# Designing a minibinder against a putative pterin-4-alpha-carbinolamine dehydratase

The target is a bacterial putative pterin-4-alpha-carbinolamine dehydratase.

Target sequence: MPEALLPTAIAEVLLSLPDWSGDINGLRRTYRFADFKAAMAFMQTAAVAIDAANHHPEWSNVYNRVDVTLRTHDAGDRVTELDIKLARLLDMAAEKSAPAKPRAT

Starting binder: SEEAEAEERRLLEERKEAKEMVTPTVTALARAGAEELRRIAARKGLSQEETDELLVQFFQGARRFLNGLRSTIDAIYDFLIWLVHQ

Folding the sequences together gives this model.
């Protein structure tokens, strides 16, 4: 059974996830791609890893944008290690699709 | 030109490597700083809750610093890529 991460653990791990934000209630990232086809390609690539991990994001797509929220229902909708691993898998999938760079500020 | 495009690809790879290199360095420094923070907090008699609140703020500050470094790396390589295409 996955355990909810402490706030300090989340703040620390976010150092290694610079394009993500969040707290104990969820990790969040917005991916932006060149067009709709690139966004769909990202989601299809990610789906393979998501299925293999048996852990699913809450996400939505509008044109070139994919908004992602990660949290674990069985942990009271809190962030667990499963969400950290999924964030890394999604970032890897996005690199194959070459997403637009997130805004720096 | 074909040569400029090849050089740009090499610079983009170097940029990626630089950003990947700074992340574990800042993380290691932040972890060392967090250990010092815990020792200082213990000496001052802070509660676990008070110490954890300080640790969250500390790591959030370290994250802002790391994001600034990553942006500086981007700016440097954007300039180098611009030069390659002149």
């Amino acid at each position: 059974m996955p355990e909810a991460l402490l706030p300090t653990a989340i703040a620390e791990v976010l150092l290694s996830l610079p394009d993500w934000s969040g707290d104990i209630n969820g990790l969040r990232r917005t991916y932006r791609f060149a067009d709709f086809k690139a966004a769909m390609a990202f989601m299809q690539t990610a789906a393979v890893a998501i299925d293999a991990a048996n852990h699913h994001p809450e996400w939505s797509n509008v044109y070139n944008r994919v908004d992602v929220t990660l949290r674990t229902h069985d942990a009271g909708d809190r962030v667990t290690e499963l969400d950290i691993k999924l964030a890394r898998l999604l970032d890897m999938a996005a690199e194959k699709s070459a997403p637009a760079k997130p805004r720096a500020t | 030109s074909e040569e400029a495009e090849a050089e740009e690809r090499r610079l983009l790879e170097e940029r990626k490597e630089a950003k990947e290199m700074v992340t574990p360095t800042v993380t290691a420094l932040a972890r060392a700083g967090a250990e010092e923070l815990r020792r200082i907090a213990a000496r001052k008699g802070l509660s676990q809750e008070e110490t954890d609140e300080l640790l969250v703020q500390f790591f959030q500050g370290a994250r802002r610093f790391l994001n600034g470094l990553r942006s500086t790396i981007d700016a440097i390589y954007d300039f180098l890529i611009w030069l390659v295409h002149q």

All structures and binding outcomes here are computational predictions, and none has been measured.

## The binder's second helix, beside target Leu15 and Pro18

Should Ala62→Val/Asn67→Arg be made in the starting binder, our first reference, recognition of the target is predicted to continue unaltered. Valine reaches target Leu15, which alanine only grazes, and arginine hydrogen-bonds to the backbone of target Pro18. Binder Arg63 meanwhile loses its bonds to the target backbone at Leu17 and Pro18, so gains and losses may cancel. Only improvements are carried forward, and the reference stays.

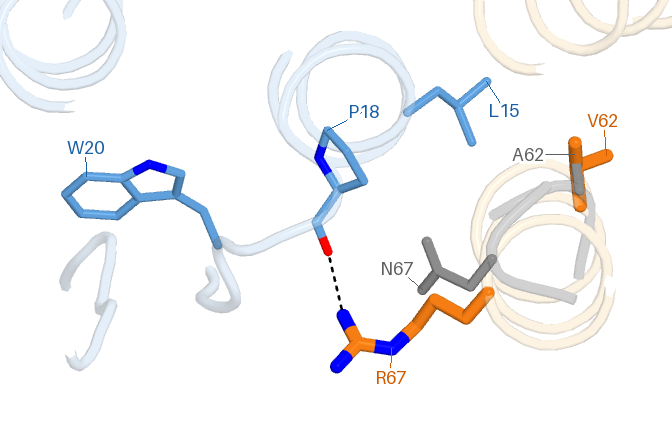
Ala62→Val/Asn67→Arg near target Leu15, Pro18 and Trp20, with old side chains gray, new ones orange and target residues blue. Each close-up shows one of several predicted models, with close polar atoms joined by dashes; a bond that most other predictions lack is treated as absent in the text.

With Ser71→Ala, predicted binding is preserved. Neither side chain engages the target, so the hydroxyl appears dispensable, although binder Arg31 fits less closely against target Glu12.

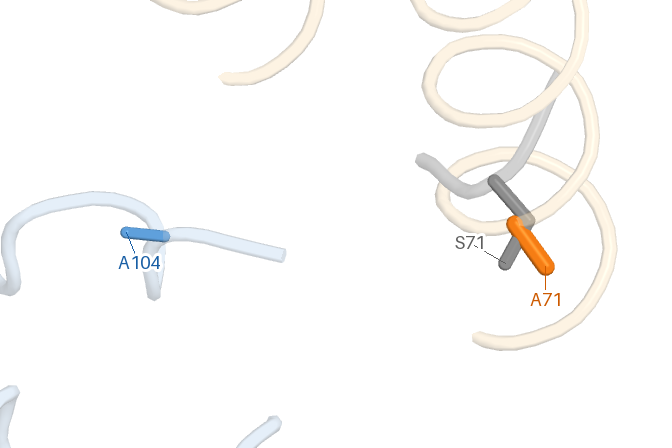
Ser71→Ala, with target Ala104.

For the Ala62→Ser variant, we'd expect binding on par with the reference's. Serine skims target Leu15 much as alanine does, and binder Arg63 gives up its bond to the target Leu17 backbone at no apparent cost.

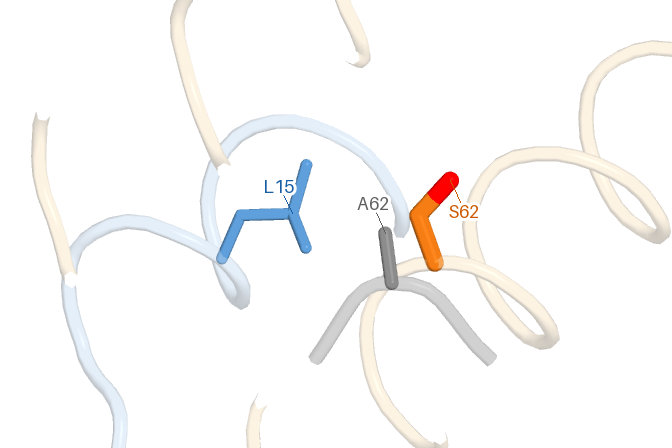
Ala62→Ser beside target Leu15.

## Along the target helix, from Pro7 to Ser16

The modelled interaction of the Arg31→Asn/Val56→Tyr variant loses strength against the reference. On the binder's first helix, the short, neutral asparagine gives up arginine's salt bridge to target Glu12. On the second, tyrosine keeps target Pro7 but trades Thr8 for Ala11, and binder Asp52 and Leu55 also come away from Thr8. Either the lost charge or the added bulk could be responsible, and a new contact between binder Thr23 and target Pro18 does not compensate.

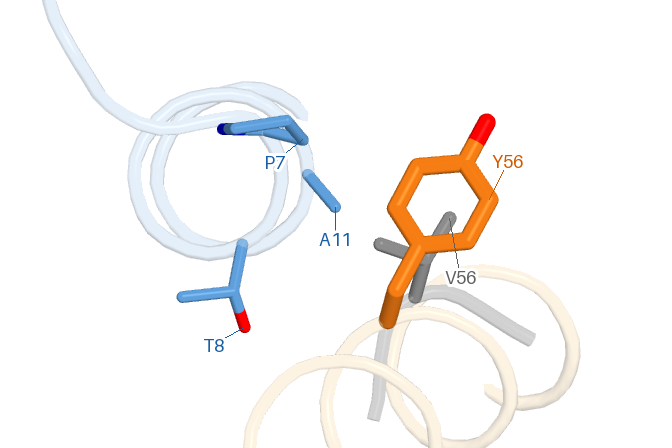
Val56→Tyr among target Pro7, Thr8 and Ala11.

Should Phe59→Ser/Ser71→Met be made, recognition is predicted to deteriorate sharply. In the reference, the Phe59 ring extends from the second helix across target Ala11, Glu12 and Leu15, while binder Ser71 has no lasting partner. The mutant cannot be placed reliably on the target, so its contacts are unknown. Losing the ring is the likelier cause, though the mutations are not separated.

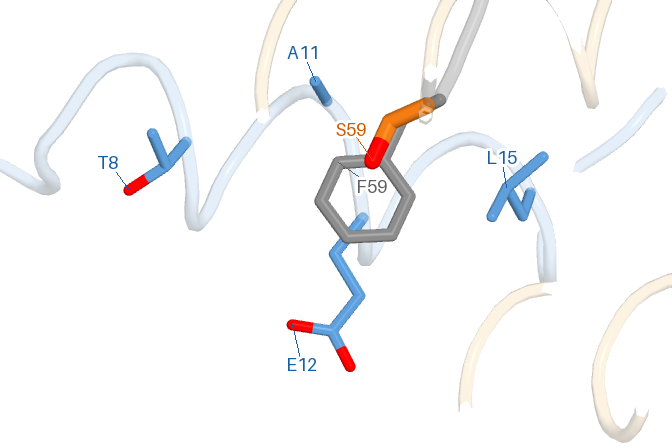
Phe59→Ser, with target Thr8, Ala11, Glu12 and Leu15.

With Phe59→His alone, predicted binding is diminished. Histidine still meets target Ala11 and Glu12 but loses Leu15, and packing loosens between binder Arg31 and target Glu12 and between binder Arg63 and target Leu14. A smaller, more polar ring is probably a poorer cover for this largely hydrophobic patch.

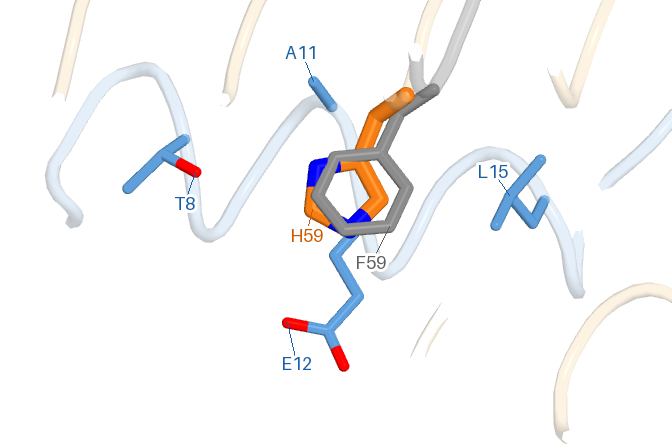
Phe59→His facing target Thr8, Ala11, Glu12 and Leu15.

For the Thr23→Trp/Arg31→Asn variant, we'd expect binding far weaker than the reference's. Threonine, on the first helix, only brushes target Leu15 and Ser16, whereas tryptophan presses against both and against Pro18. Asparagine again forfeits the salt bridge to target Glu12. More contact evidently need not help: the indole may be too bulky here, though its effect cannot be separated from asparagine's.

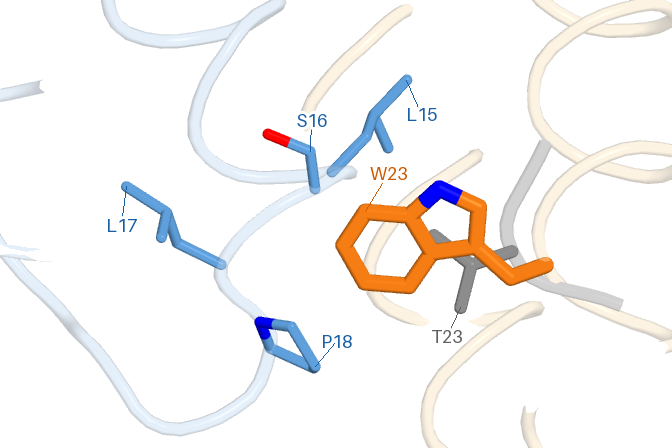
Thr23→Trp beside target Leu15, Ser16, Leu17 and Pro18.

## The target's Pro18 loop and the flanks of the interface

The modelled interaction of the Arg63→Phe/Arg70→Asn variant keeps the strength of the reference. Binder Arg63 hydrogen-bonds to the target backbone at Leu14, Leu17, Pro18 and Trp20, where the helix runs into a loop. Phenylalanine cannot, but it lies against Leu14, Leu15 and Pro18, so nonpolar contact seems able to stand in for those bonds. Binder Asn70 largely gives up arginine's contact with target Pro18.

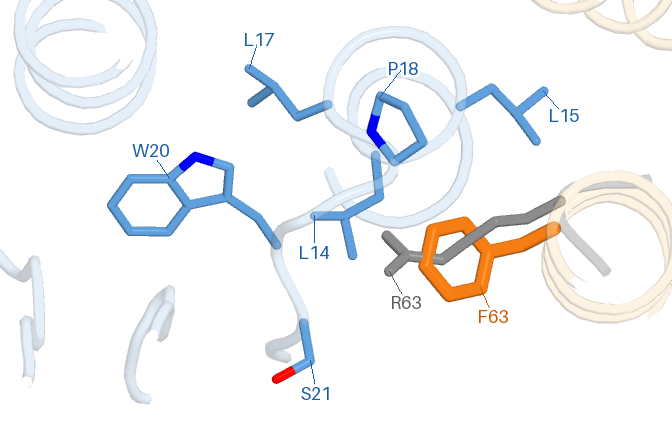
Arg63→Phe, with target Leu14, Leu15, Leu17, Pro18 and Trp20.

Should Leu55→Phe/Leu66→Ala be made in the second helix, recognition is expected to deteriorate. Phenylalanine rests on target Thr8 as leucine does, and alanine loses only a glancing contact with target Leu15. These small differences do not explain the decline.

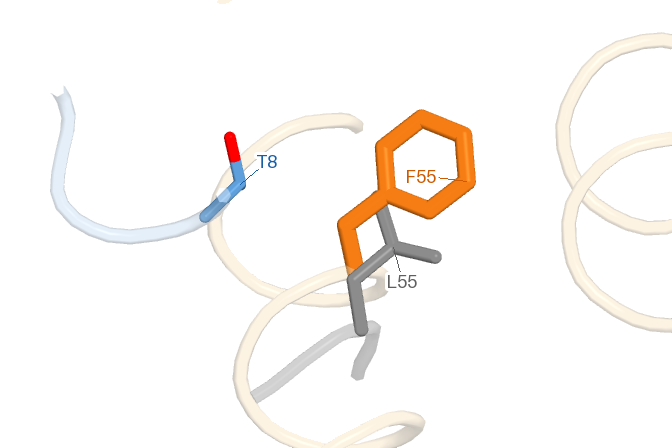
Leu55→Phe beside target Thr8.

The Lys19→Glu mutant has its predicted binding preserved. This first-helix mutation replaces a positive charge close to target Lys101 with a salt bridge to it. That sounds favorable, but water may screen the pair enough that neither the repulsion nor the attraction matters much.

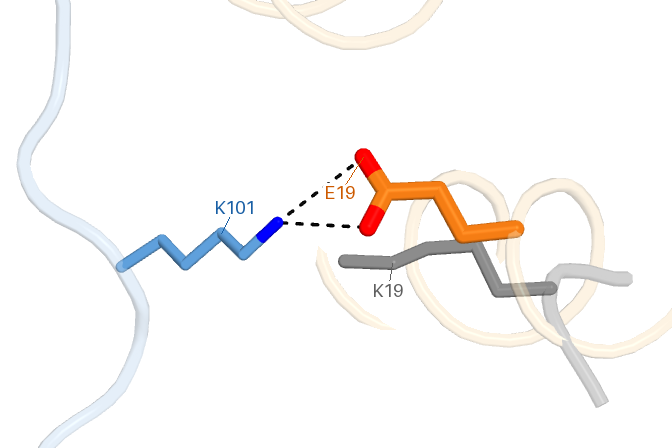
Lys19→Glu opposite target Lys101.

For the Asn67→His variant, we'd expect binding stronger than the reference's. The imidazole settles against target Pro18, which asparagine hardly reaches, and flat rings often pair well with proline. On the first helix, binder Thr23 and Thr27 gain contact with target Pro18 and Leu15, respectively. Together these gains seem to outweigh binder Asp52 leaving target Thr8 and binder Arg63 losing its bonds to target Leu17 and Pro18. This design becomes the reference.

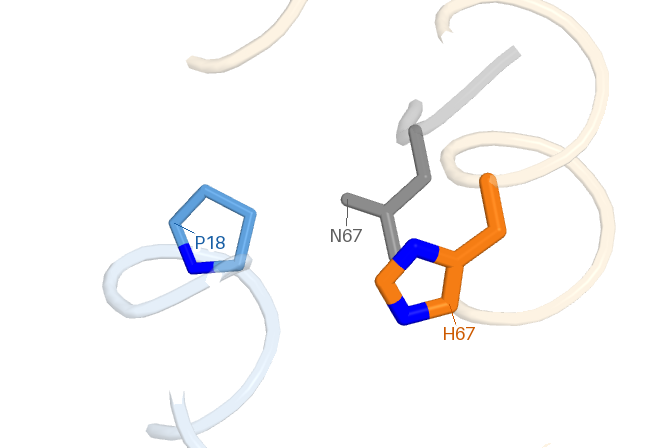
Asn67→His beside target Pro18.

The modelled interaction of the Glu5→His/Arg63→Met variant matches the new reference in strength. Binder position 5 stays clear of the target with either residue. Methionine gives up the backbone bonds to target Leu14 and Trp20 but spreads over Leu14, Leu15 and Pro18, apparently the same even exchange that phenylalanine makes.

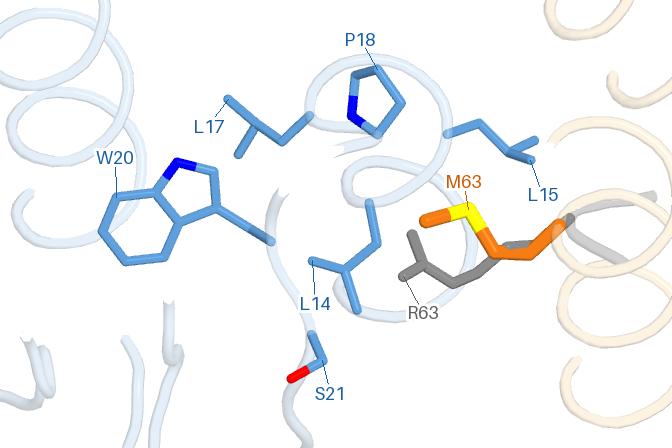
Arg63→Met, with target Leu14, Leu15, Leu17, Pro18 and Trp20.

Should Pro24→Arg/Arg63→Lys be made, recognition is predicted to improve. Lysine's amine keeps the backbone bonds to target Leu14 and Trp20 and adds Leu17, while its aliphatic stem extends the packing from Leu14 to Leu15 and Pro18. Binder His67 loses its close contact with that proline. Binder Arg24 finds no steady partner, but removing a proline may stabilize the first helix, so either mutation could contribute. Both join His67 in the new reference.

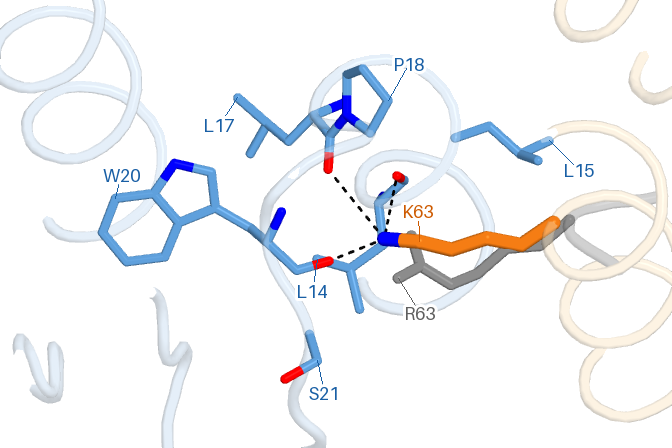
Arg63→Lys, with target Leu14, Leu15, Leu17, Pro18 and Trp20.

## The center of the interface and its periphery

With Ala75→Asn, predicted binding is preserved. This position lies farther along the second helix, and neither residue there makes lasting contact with the target.

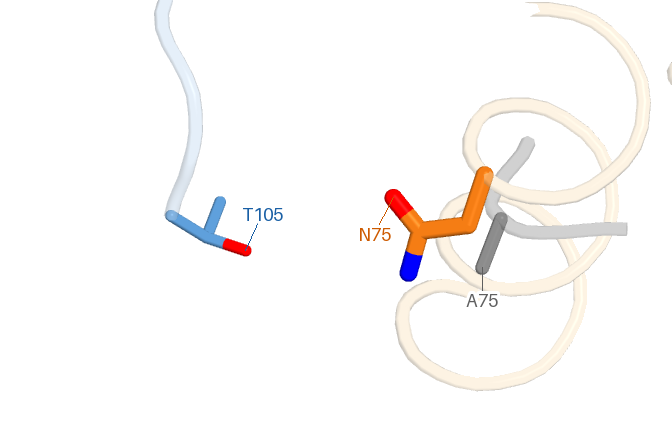
Ala75→Asn, with target Thr105.

For the Leu55→Phe/Phe59→Val variant, we'd expect binding weaker than the reference's. Binder Phe59 now spans target Thr8, Ala11, Glu12 and Leu15, but valine reaches only Ala11 and Leu15. Binder Ala62 and Lys63 also slip off Leu15, and binder Lys16 loses its salt bridge to target Glu95. Target Thr8 still meets binder position 55 and regains Asp52. Reduced coverage by valine is a plausible cause, but Phe55 appears in an earlier weakened design too and may share the blame.

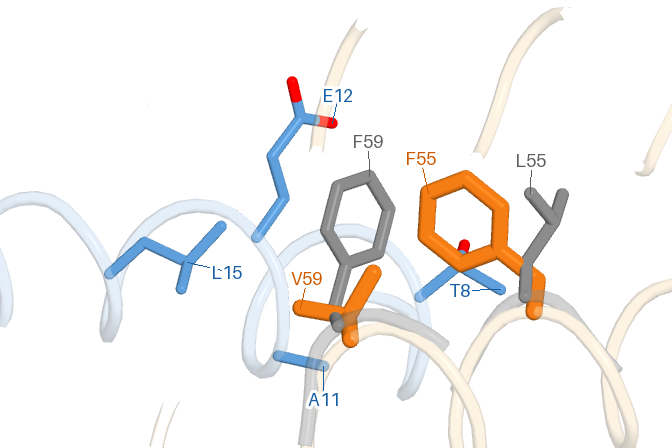
Leu55→Phe/Phe59→Val facing target Thr8, Ala11, Glu12 and Leu15.

The modelled interaction of the Ala62→Ile variant keeps the strength of the reference. Alanine already sits against target Leu15 in this background, and the larger isoleucine finds no additional partner.

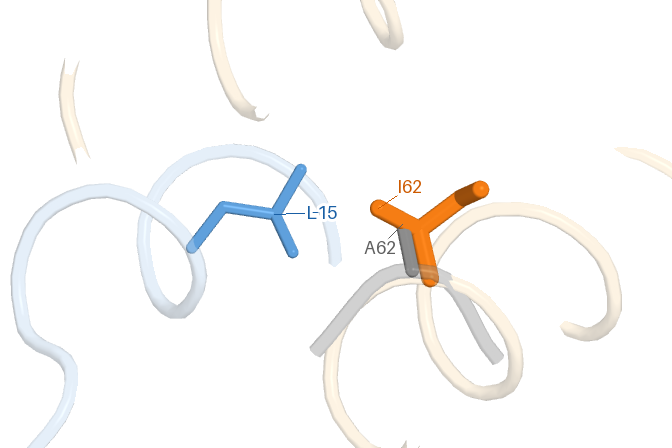
Ala62→Ile beside target Leu15.

Should Phe59→Leu/Arg70→Asp be made, recognition is predicted to deteriorate greatly. Leucine holds target Ala11 and Glu12 but loses Thr8 and Leu15. In the reference, binder Arg70 lies along target Pro18 and forms a salt bridge with Asp19; aspartate scarcely reaches the proline and could repel Asp19. The binder shifts on the target, its Ala62 leaving Leu15 while its Asp52 gains Thr8 and its Lys63 bonds to the Pro18 backbone. Both mutations may well contribute to the drop.

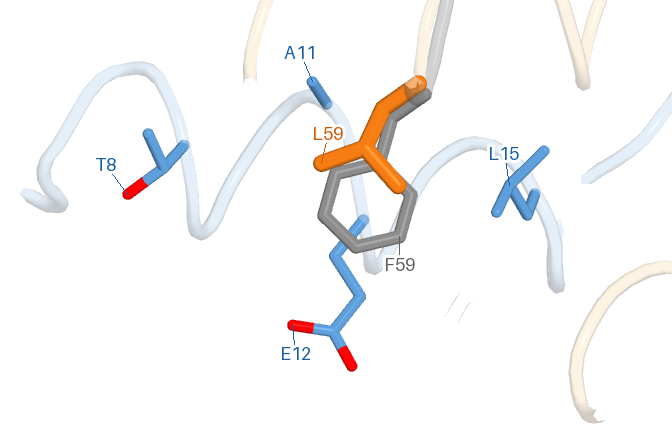
Phe59→Leu facing target Thr8, Ala11, Glu12 and Leu15.

In the Gly33→Ala/Ala75→Ser mutant, computed binding is preserved. These positions, one on each binder helix, have no regular contact with the target before or after, and any helix stabilization from replacing glycine brings no visible benefit.

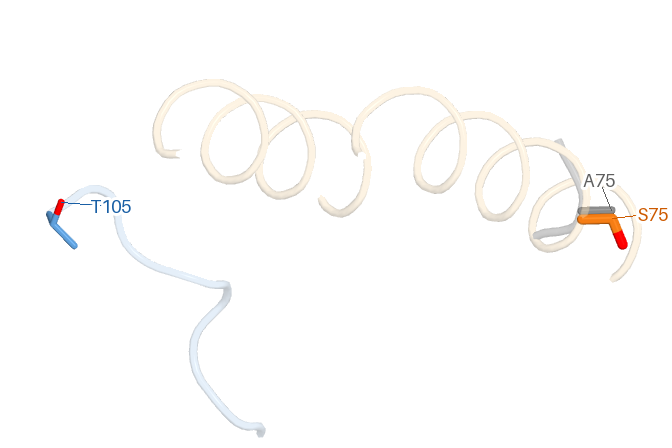
Ala75→Ser, with target Thr105.

For the Arg31→Lys/Asp78→Met variant, we'd expect binding on par with the reference's. Lysine stays against target Glu12 without forming the salt bridge, and methionine loses aspartate's faint contact with target Pro102 and Arg103. The bridge itself therefore seems dispensable, perhaps as long as a long, positive side chain remains there.

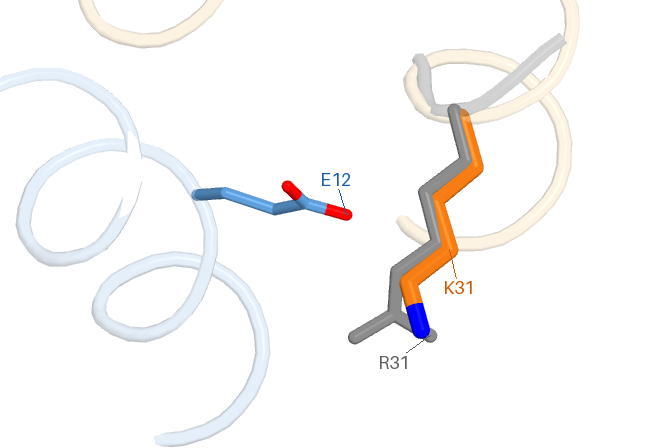
Arg31→Lys beside target Glu12.

## The interface as a whole

The best design carries Pro24→Arg/Arg63→Lys/Asn67→His. It is predicted to bind far better than the starting binder, with a confidently modelled interface.

Final sequence: SEEAEAEERRLLEERKEAKEMVTRTVTALARAGAEELRRIAARKGLSQEETDELLVQFFQGAKRFLHGLRSTIDAIYDFLIWLVHQ

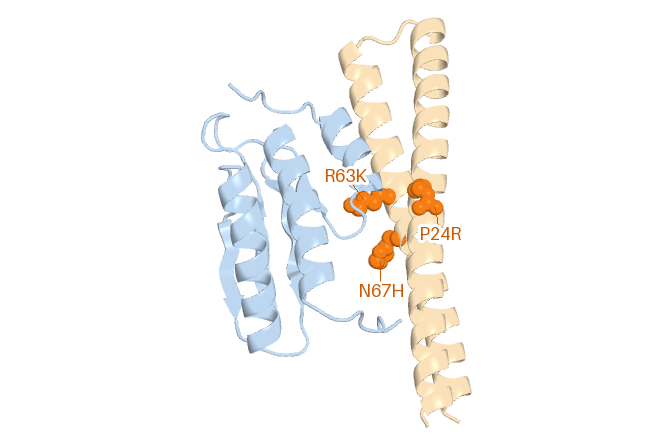
The final complex, with the target pale blue, the binder pale orange and the side chains of Pro24→Arg/Arg63→Lys/Asn67→His as orange spheres.

The predictions favor a binder that covers the target helix from Pro7 to Leu15 and grips the loop beyond it. At the center they favor phenylalanine at binder position 59, spanning target Thr8, Ala11, Glu12 and Leu15. Every design replacing it fares worse, although only histidine is tried alone. Around it, binder Leu55 and Val56 supply aliphatic contact near target Thr8, binder Thr23 and Thr27 meet target Pro18 and Leu15, and binder position 31 suits arginine or lysine against target Glu12.

At the loop, the favored combination has binder Lys63, which offers both backbone hydrogen bonds and nonpolar contact, and Arg70 beside target Pro18 and Asp19. Binder His67 improves predicted binding on its own, though its contact with Pro18 does not persist, and the contribution of Arg24 cannot be separated from that of Lys63.

The mutations to avoid, judging from paired changes, are bulky aromatics at binder positions 23, 55 and 56, asparagine at 31, alanine at 66 and aspartate at 70. Enlarging binder position 62, adding a salt bridge to target Lys101 or varying outlying binder residues such as Ala75 brings no predicted gain.